Student: This site on a predicted nucleotidyltransferase from Clostridia mixes exposed hydrophobic side chains with charged ones. How does a helical minibinder cover the greasy patches while accommodating the polar groups beside them?

The target sequence is: MKEDILQKLKYFIKEIDQEYKIKLAYLFGSFARGEENDQSDSDIAICFMEEYSSFDDVMIRGDLIERGKETLKRKVDILNLDKAPISLKYIVVQQGIILKDNNERATFESLVLREYFDFAYYAEKYNAAILESIKNDEYFGGNNG

The 63-residue starting binder is: SGLIEAVRAQYEEQRAELLAGFAEFVEENGGEVPAKILRNLKAELAELKSYMEMIISEIEAQQ

Here is the predicted structure of the unmutated complex.
């Protein structure tokens, strides 16, 4: 990833922070992994200081997407990290490049990691139990009753 | 895998929440939907699906 793009992204974050008050921001996705091409989006994850309704969140992020396209001359996607599913938070934390830091970052990332591994563990355990239940019902034709 | 199925379930829950919030907006605004708001909703739905696919791809690469 070119240093020039990273500096433009940091400037963009600083600019919108004046209006929406940003706690943390990360660059993630193909740009953060160094796998970008001319058609790749800039994926930006933001923790806002304020909590917004789902509708306000969509409208705010739509505004930021438009402003980001003008600033970066490239398609920009904005993720509200506070509302992201744990699996996506995990990707952002593990692969993301910090655009704006905060003194709570280490605590936030630690909690994300703990929540994700718990989620992953129980997701596999639940699926295994469902598959075993289906296998038993198939063999016995519903005579468990 | 169970992790992939859980990721799909999270996606469906997020999609349902987004659509519910949109329905609430429509009702609060007398059933009117500006073209820009509808366009933003459609873009958001596509983005949610793209993120789900990104997550699943990462899980498959690690297995």
């Amino acid at each position: 990833m070119k240093e020039d793009i990273l500096q433009k992204l940091k400037y963009f974050i600083k600019e919108i922070d004046q209006e929406y008050k940003i706690k943390l921001a990360y660059l993630f996705g193909s740009f953060a992994r160094g796998e970008e091409n001319d058609q790749s989006d800039s994926d930006i994850a933001i923790c806002f200081m304020e909590e917004y309704s789902s509708f306000d969140d969509v409208m705010i992020r739509g505004d930021l997407i438009e402003r980001g396209k003008e600033t970066l001359k490239r398609k920009v996607d904005i993720l509200n990290l506070d509302k992201a599913p744990i699996s996506l938070k995990y990707i952002v934390v593990q692969q993301g490049i910090i655009l704006k830091d905060n003194n709570e970052r280490a605590t936030f990332e630690s909690l994300v990691l703990r929540e994700y591994f718990d989620f992953a563990y129980y997701a596999e355990k639940y699926n295994a139990a469902i598959l075993e239940s289906i296998k038993n019902d198939e063999y016995f034709g519903g005579n468990n009753g | 895998s169970g992790l992939i199925e859980a990721v799909r379930a999270q996606y469906e829950e997020q999609r349902a929440e987004l659509l519910a919030g949109f329905a609430e907006f429509v009702e609060e605004n007398g059933g009117e939907v500006p073209a820009k708001i509808l366009r933003n909703l459609k873009a958001e739905l596509a983005e949610l699906k793209s993120y789900m696919e990104m997550i699943i791809s990462e899980i498959e690469a690690q297995q």

Tutor: We can compare variants, each against the template, meaning the best design so far. All the structures and binding outcomes here come from computation, and none from measurement.

Student: What does E47Q do in the binder's second helix?

Tutor: It is predicted to be helpful, and the variant becomes the template. E47 sits near the target's acidic D43 and D77, whereas neutral glutamine hydrogen-bonds to the backbone of target I78. Relief of repulsion probably outweighs the loss of a salt bridge between binder K36 and target E66.

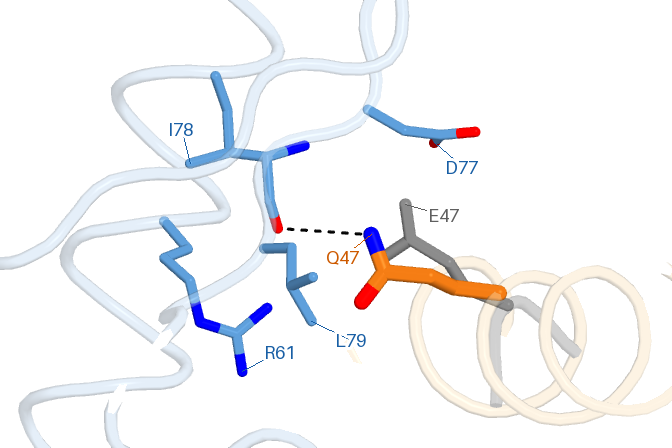
E47Q is shown with the old side chain in gray, the new one in orange, and target R61, D77, I78 and L79 in blue. In every panel, a dashed line is a polar contact in that particular model; some don't hold up in repeat predictions, and the text doesn't count them.

Student: What about L3Y, in the first helix?

Tutor: That mutation is predicted to be harmful. Leucine rests against target F119 and A120. Tyrosine adds hydrogen bonds to target S87 and Y116 but leaves A120, so extra bonds may not make up for a poorer fit.

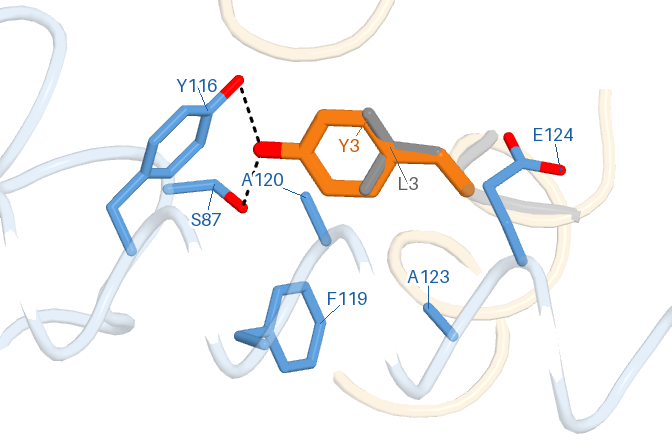
L3Y is shown with target S87, Y116, F119 and A120.

Student: And L3F, a ring without the hydroxyl?

Tutor: The prediction is again harmful. Phenylalanine touches target Y116 and F119, but loses A120 and the backbone hydrogen bond to target E124. An aromatic ring may be too bulky here.

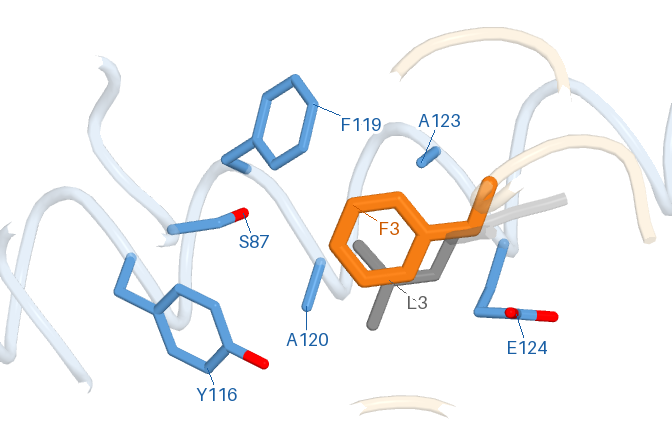
L3F is shown with target Y116, F119, A120 and E124.

Student: How does I55L fare in the second helix?

Tutor: It is predicted to be harmful. Both isomers lie against target S87, L88 and I91, so the contacts do not explain the difference.

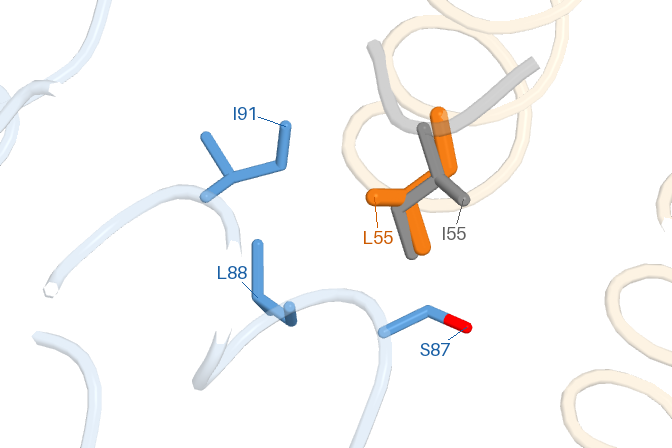
I55L is shown beside target S87, L88 and I91.

Student: What happens with L18Y in the first helix?

Tutor: This one is predicted to be helpful and joins the template. Leucine has no steady contact with the target, while tyrosine reaches target S54 and V58 and hydrogen-bonds to D57. A long ring with a polar tip seems suited to that mixed surface. Elsewhere, binder Q10 gains hydrogen bonds to target S87, though binder Q47 loses its bond to target I78.

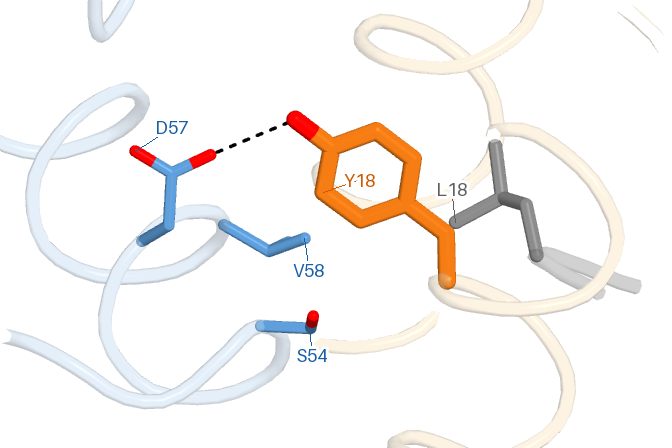
L18Y is shown with target S54, D57 and V58.

Student: What does A6F do in the same helix?

Tutor: It is predicted to be very harmful. Alanine sits against target F119, and with phenylalanine the binder cannot be placed reliably. There may be no room for a ring, but that is an inference.

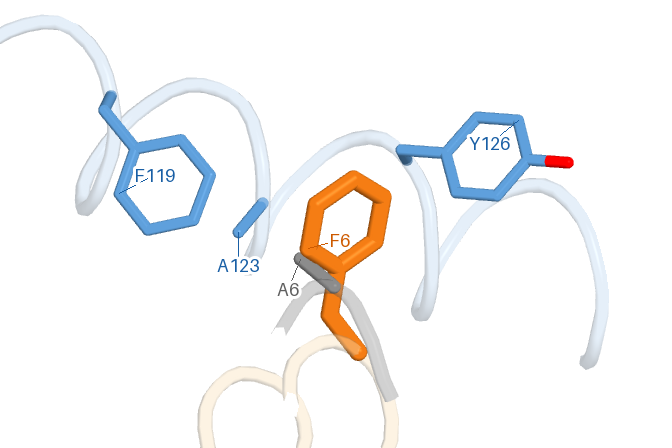
A6F is shown near target F119, A123 and Y126.

Student: And Q10M, a turn further along?

Tutor: That too is predicted to be very harmful. Methionine keeps glutamine's contacts with target P85 and F119 but loses the hydrogen bonds to S87, suggesting that the polar tip matters. Binder Y18 also loses its bond to target D57.

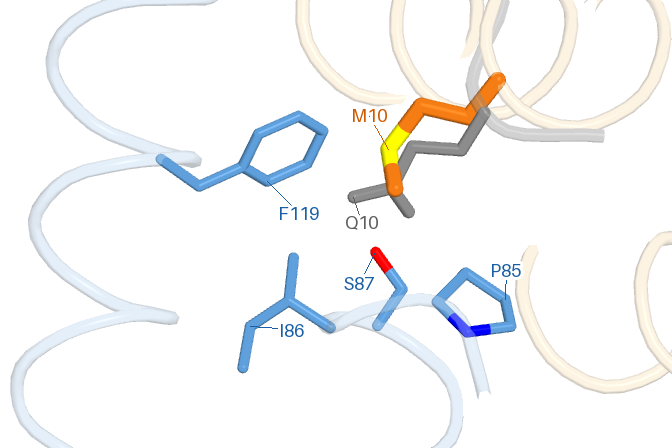
Q10M is shown with target P85, I86, S87 and F119.

Student: What about Q10E?

Tutor: Glutamate is predicted to be helpful, and it is carried forward. It retains glutamine's contacts and adds a hydrogen bond to the backbone of target I86. A carboxylate accepts hydrogen bonds through both oxygens, which probably suits the backbone NH groups and serine hydroxyl there.

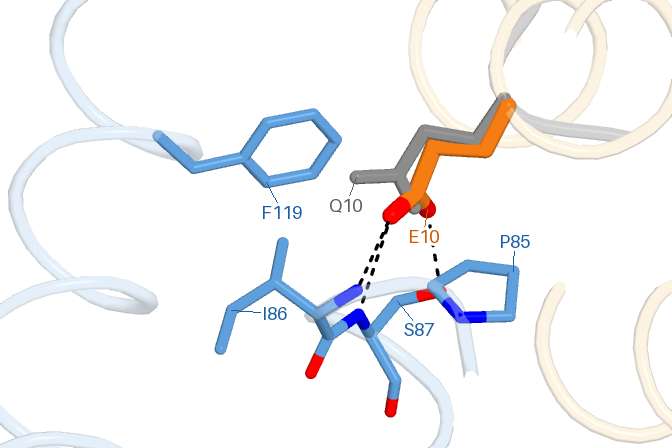
Q10E is shown with target P85, I86, S87 and F119.

Student: Suppose E10V and Y18S come together?

Tutor: The pair is predicted to be harmful. Valine still touches target F119 but gives up P85 and the bonds to I86 and S87. Serine loses tyrosine's hold on target S54, D57 and V58. Either loss could contribute, and this variant does not separate them.

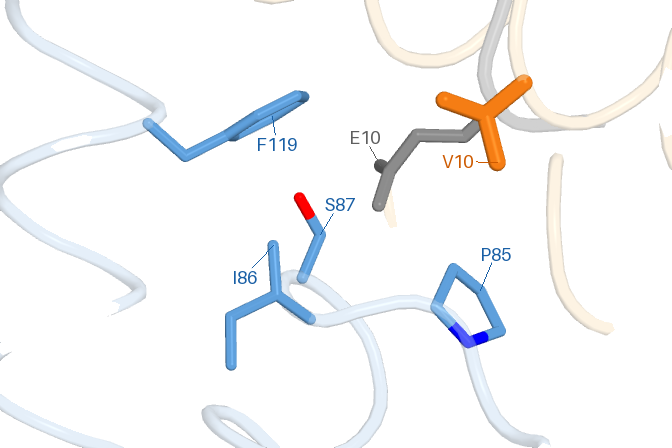
E10V is shown with target P85, I86, S87 and F119.

Student: How about L3M with E44S, one in each helix?

Tutor: Together they are predicted to be harmless, with no clear gain, so the template stays. Methionine preserves leucine's contacts and adds target Y116. Serine removes a negative charge near target D57, but only grazes target R61, where glutamate rests. The effects could be small or could cancel.

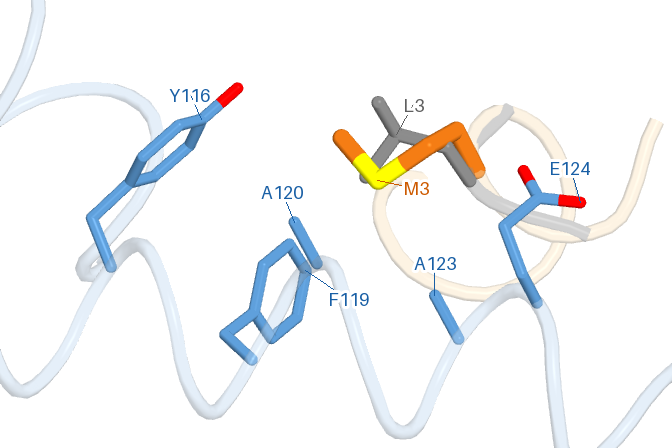
L3M is shown with target Y116, F119, A120 and E124.

Student: What does N40S do in the second helix?

Tutor: The prediction is very harmful. Asparagine only brushes target V58, M59, R61 and G62, and serine brushes V58 alone, which hardly explains so large an effect. The cause may be indirect, since binder Y18 loses its bond to target D57, and binder K36 loses a salt bridge to target E66 that is present in this template.

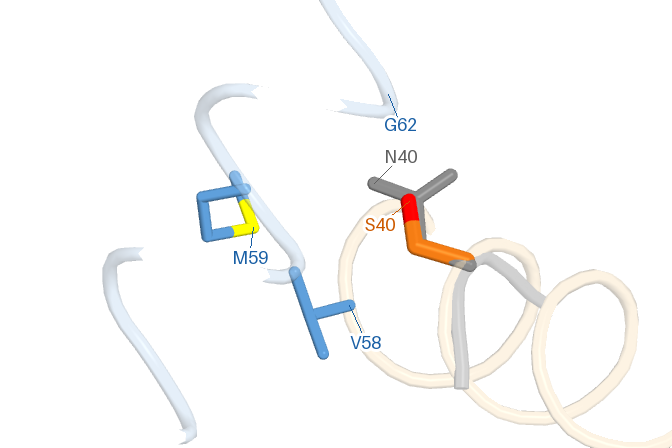
N40S is shown near target V58, M59 and G62.

Student: And E10V combined with Y51G?

Tutor: This combination is predicted to be very harmful, and it yields no dependable model of the complex. In the template, binder Y51 lies against target F28 and L88 and hydrogen-bonds to D43. Glycine removes that side chain and may loosen the second helix, while valine removes the carboxylate that binds target I86 and S87. Neither mutation can take the blame alone.

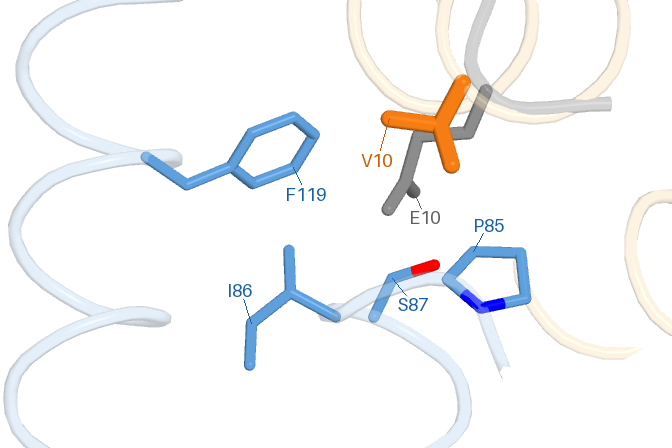
E10V is shown with target P85, I86, S87 and F119, with the variant laid onto the template's pose.

Student: What about A43W with Y51S, both in the second helix?

Tutor: They are also predicted to be very harmful, again with no reliable placement. Tryptophan adds bulk where alanine scarcely reaches target R61, and serine removes the ring that meets target F28 and L88. Both variants lacking binder Y51 fare badly, which suggests it matters, though neither isolates it.

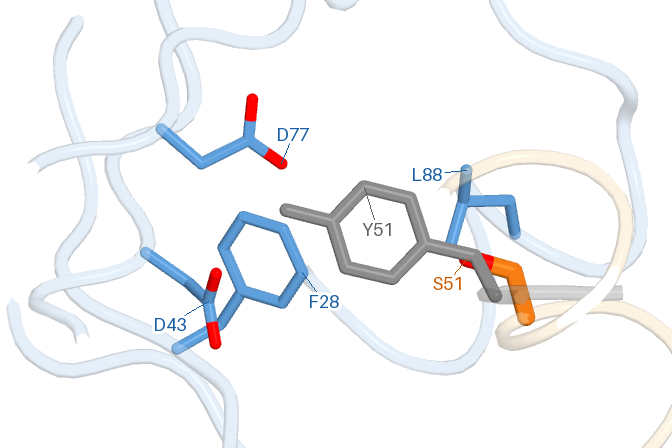
Y51S is shown with target F28, D43, D77 and L88.

Student: How do I37P and E44V fare in that helix?

Tutor: The pair is predicted to be helpful, and both enter the template. Proline keeps isoleucine's contacts with target F55 and M59, and is probably tolerated because it lies near the start of the helix. Valine removes the charge near target D57, stays against R61 and adds V58. Binder F22 also gains contact with target F55. The credit belongs to the two mutations jointly.

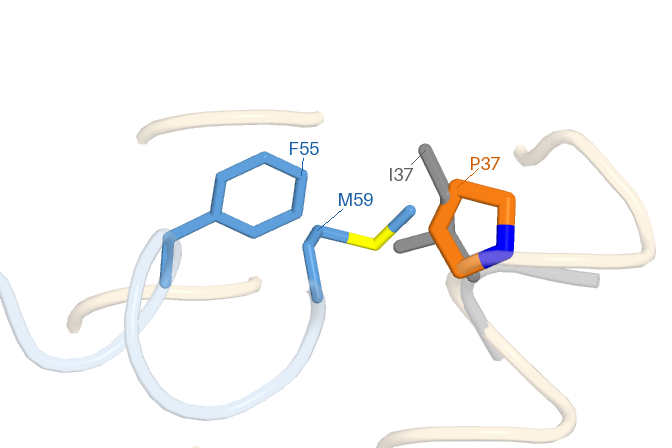
I37P is shown beside target F55 and M59.

Student: What happens with V7L in the first helix?

Tutor: It is predicted to be harmful. Valine and leucine both touch target F119, so the contacts offer no clear reason.

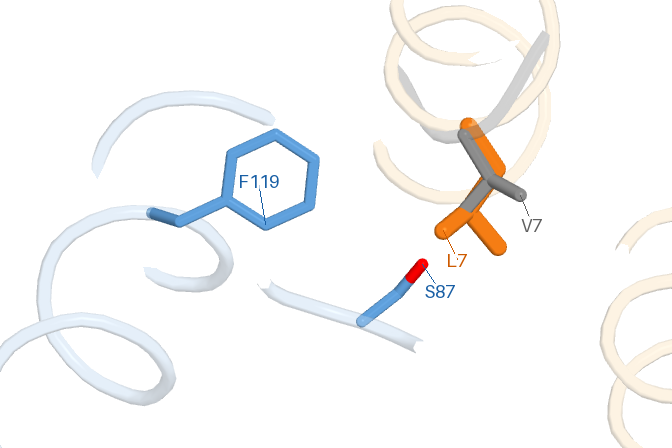
V7L is shown with target S87 and F119.

Student: What does L3Y do on the current template?

Tutor: Here too it is predicted to be harmful. This time tyrosine keeps leucine's contacts, including target A120, and adds a hydrogen bond to target Y116. Losing A120 therefore cannot be the whole explanation for the aromatic variants, and the ring's size or shape seems likelier.

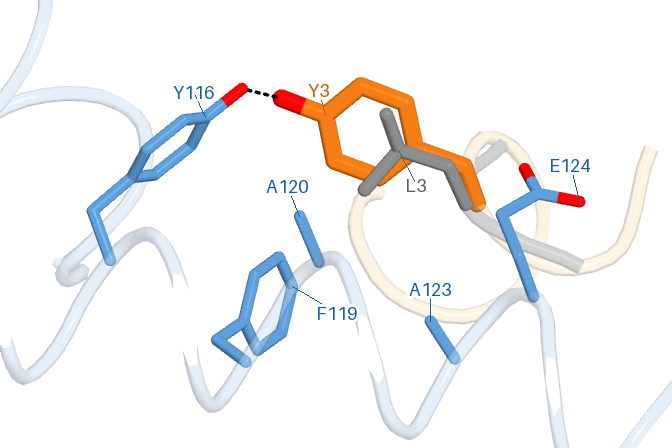
L3Y is shown with target Y116, F119, A120 and E124.

Student: And Y18N?

Tutor: Asparagine is predicted to be harmful. The template's tyrosine covers target S54 and V58 and hydrogen-bonds to D57 and R61, while asparagine just skims V58. Polarity without reach seems insufficient.

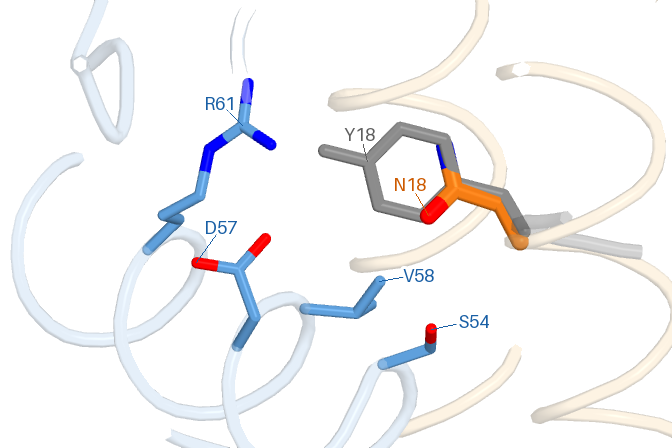
Y18N is shown with target S54, D57, V58 and R61.

Student: What about L3I?

Tutor: It is predicted to be harmless but no better, so the template keeps leucine. Isoleucine makes the same contacts with target F119 and A120 and the same backbone bond to E124, consistent with a preference for aliphatic side chains here.

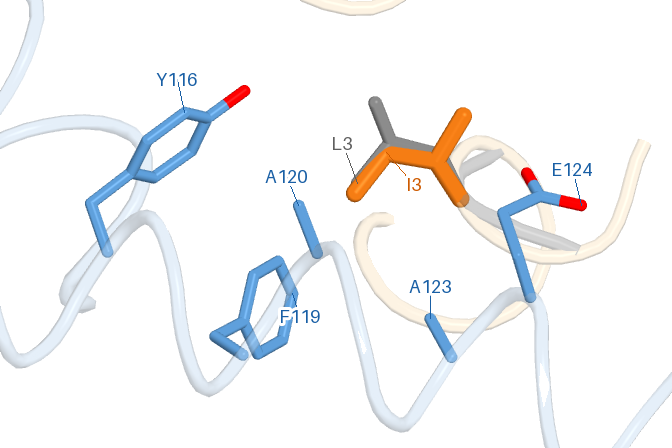
L3I is shown with target F119, A120 and E124.

Student: Which design comes out best, and what does this target want from a binder?

Tutor: The best carries Q10E, L18Y, I37P, E44V and E47Q. It is predicted to be far better than the start, with a confidently modelled interface.

Its sequence is: SGLIEAVRAEYEEQRAEYLAGFAEFVEENGGEVPAKPLRNLKAVLAQLKSYMEMIISEIEAQQ

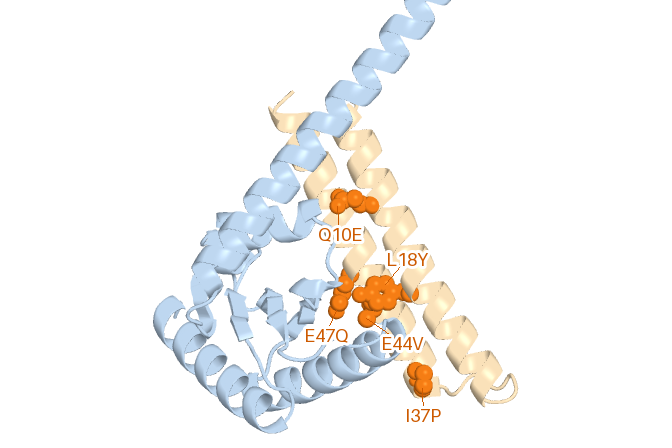
The whole final complex is shown with the target in pale blue, the binder in pale orange, and side chains that differ from the start as orange spheres.

Tutor: On the binder's first helix, the predictions favor modest nonpolar side chains around target F119: leucine or isoleucine at position 3, alanine at 6 and valine at 7. They favor glutamate at binder position 10, accepting hydrogen bonds from target I86 and S87, and tyrosine at 18, reaching across target V58 to D57 and R61.

On the second helix, they favor neutral glutamine at 47 beside the target's acidic D43 and D77, and proline at 37 together with valine at 44 along the target's F55, V58 and M59 patch. They also support keeping binder N40 near target V58, binder I55 against target L88 and I91, and probably binder Y51 against target F28.

The predictions argue against aromatic rings at binder positions 3 and 6, leucine at 7 or 55, a nonpolar residue at 10, shorter side chains at 18 or 40, and a negative charge at 47.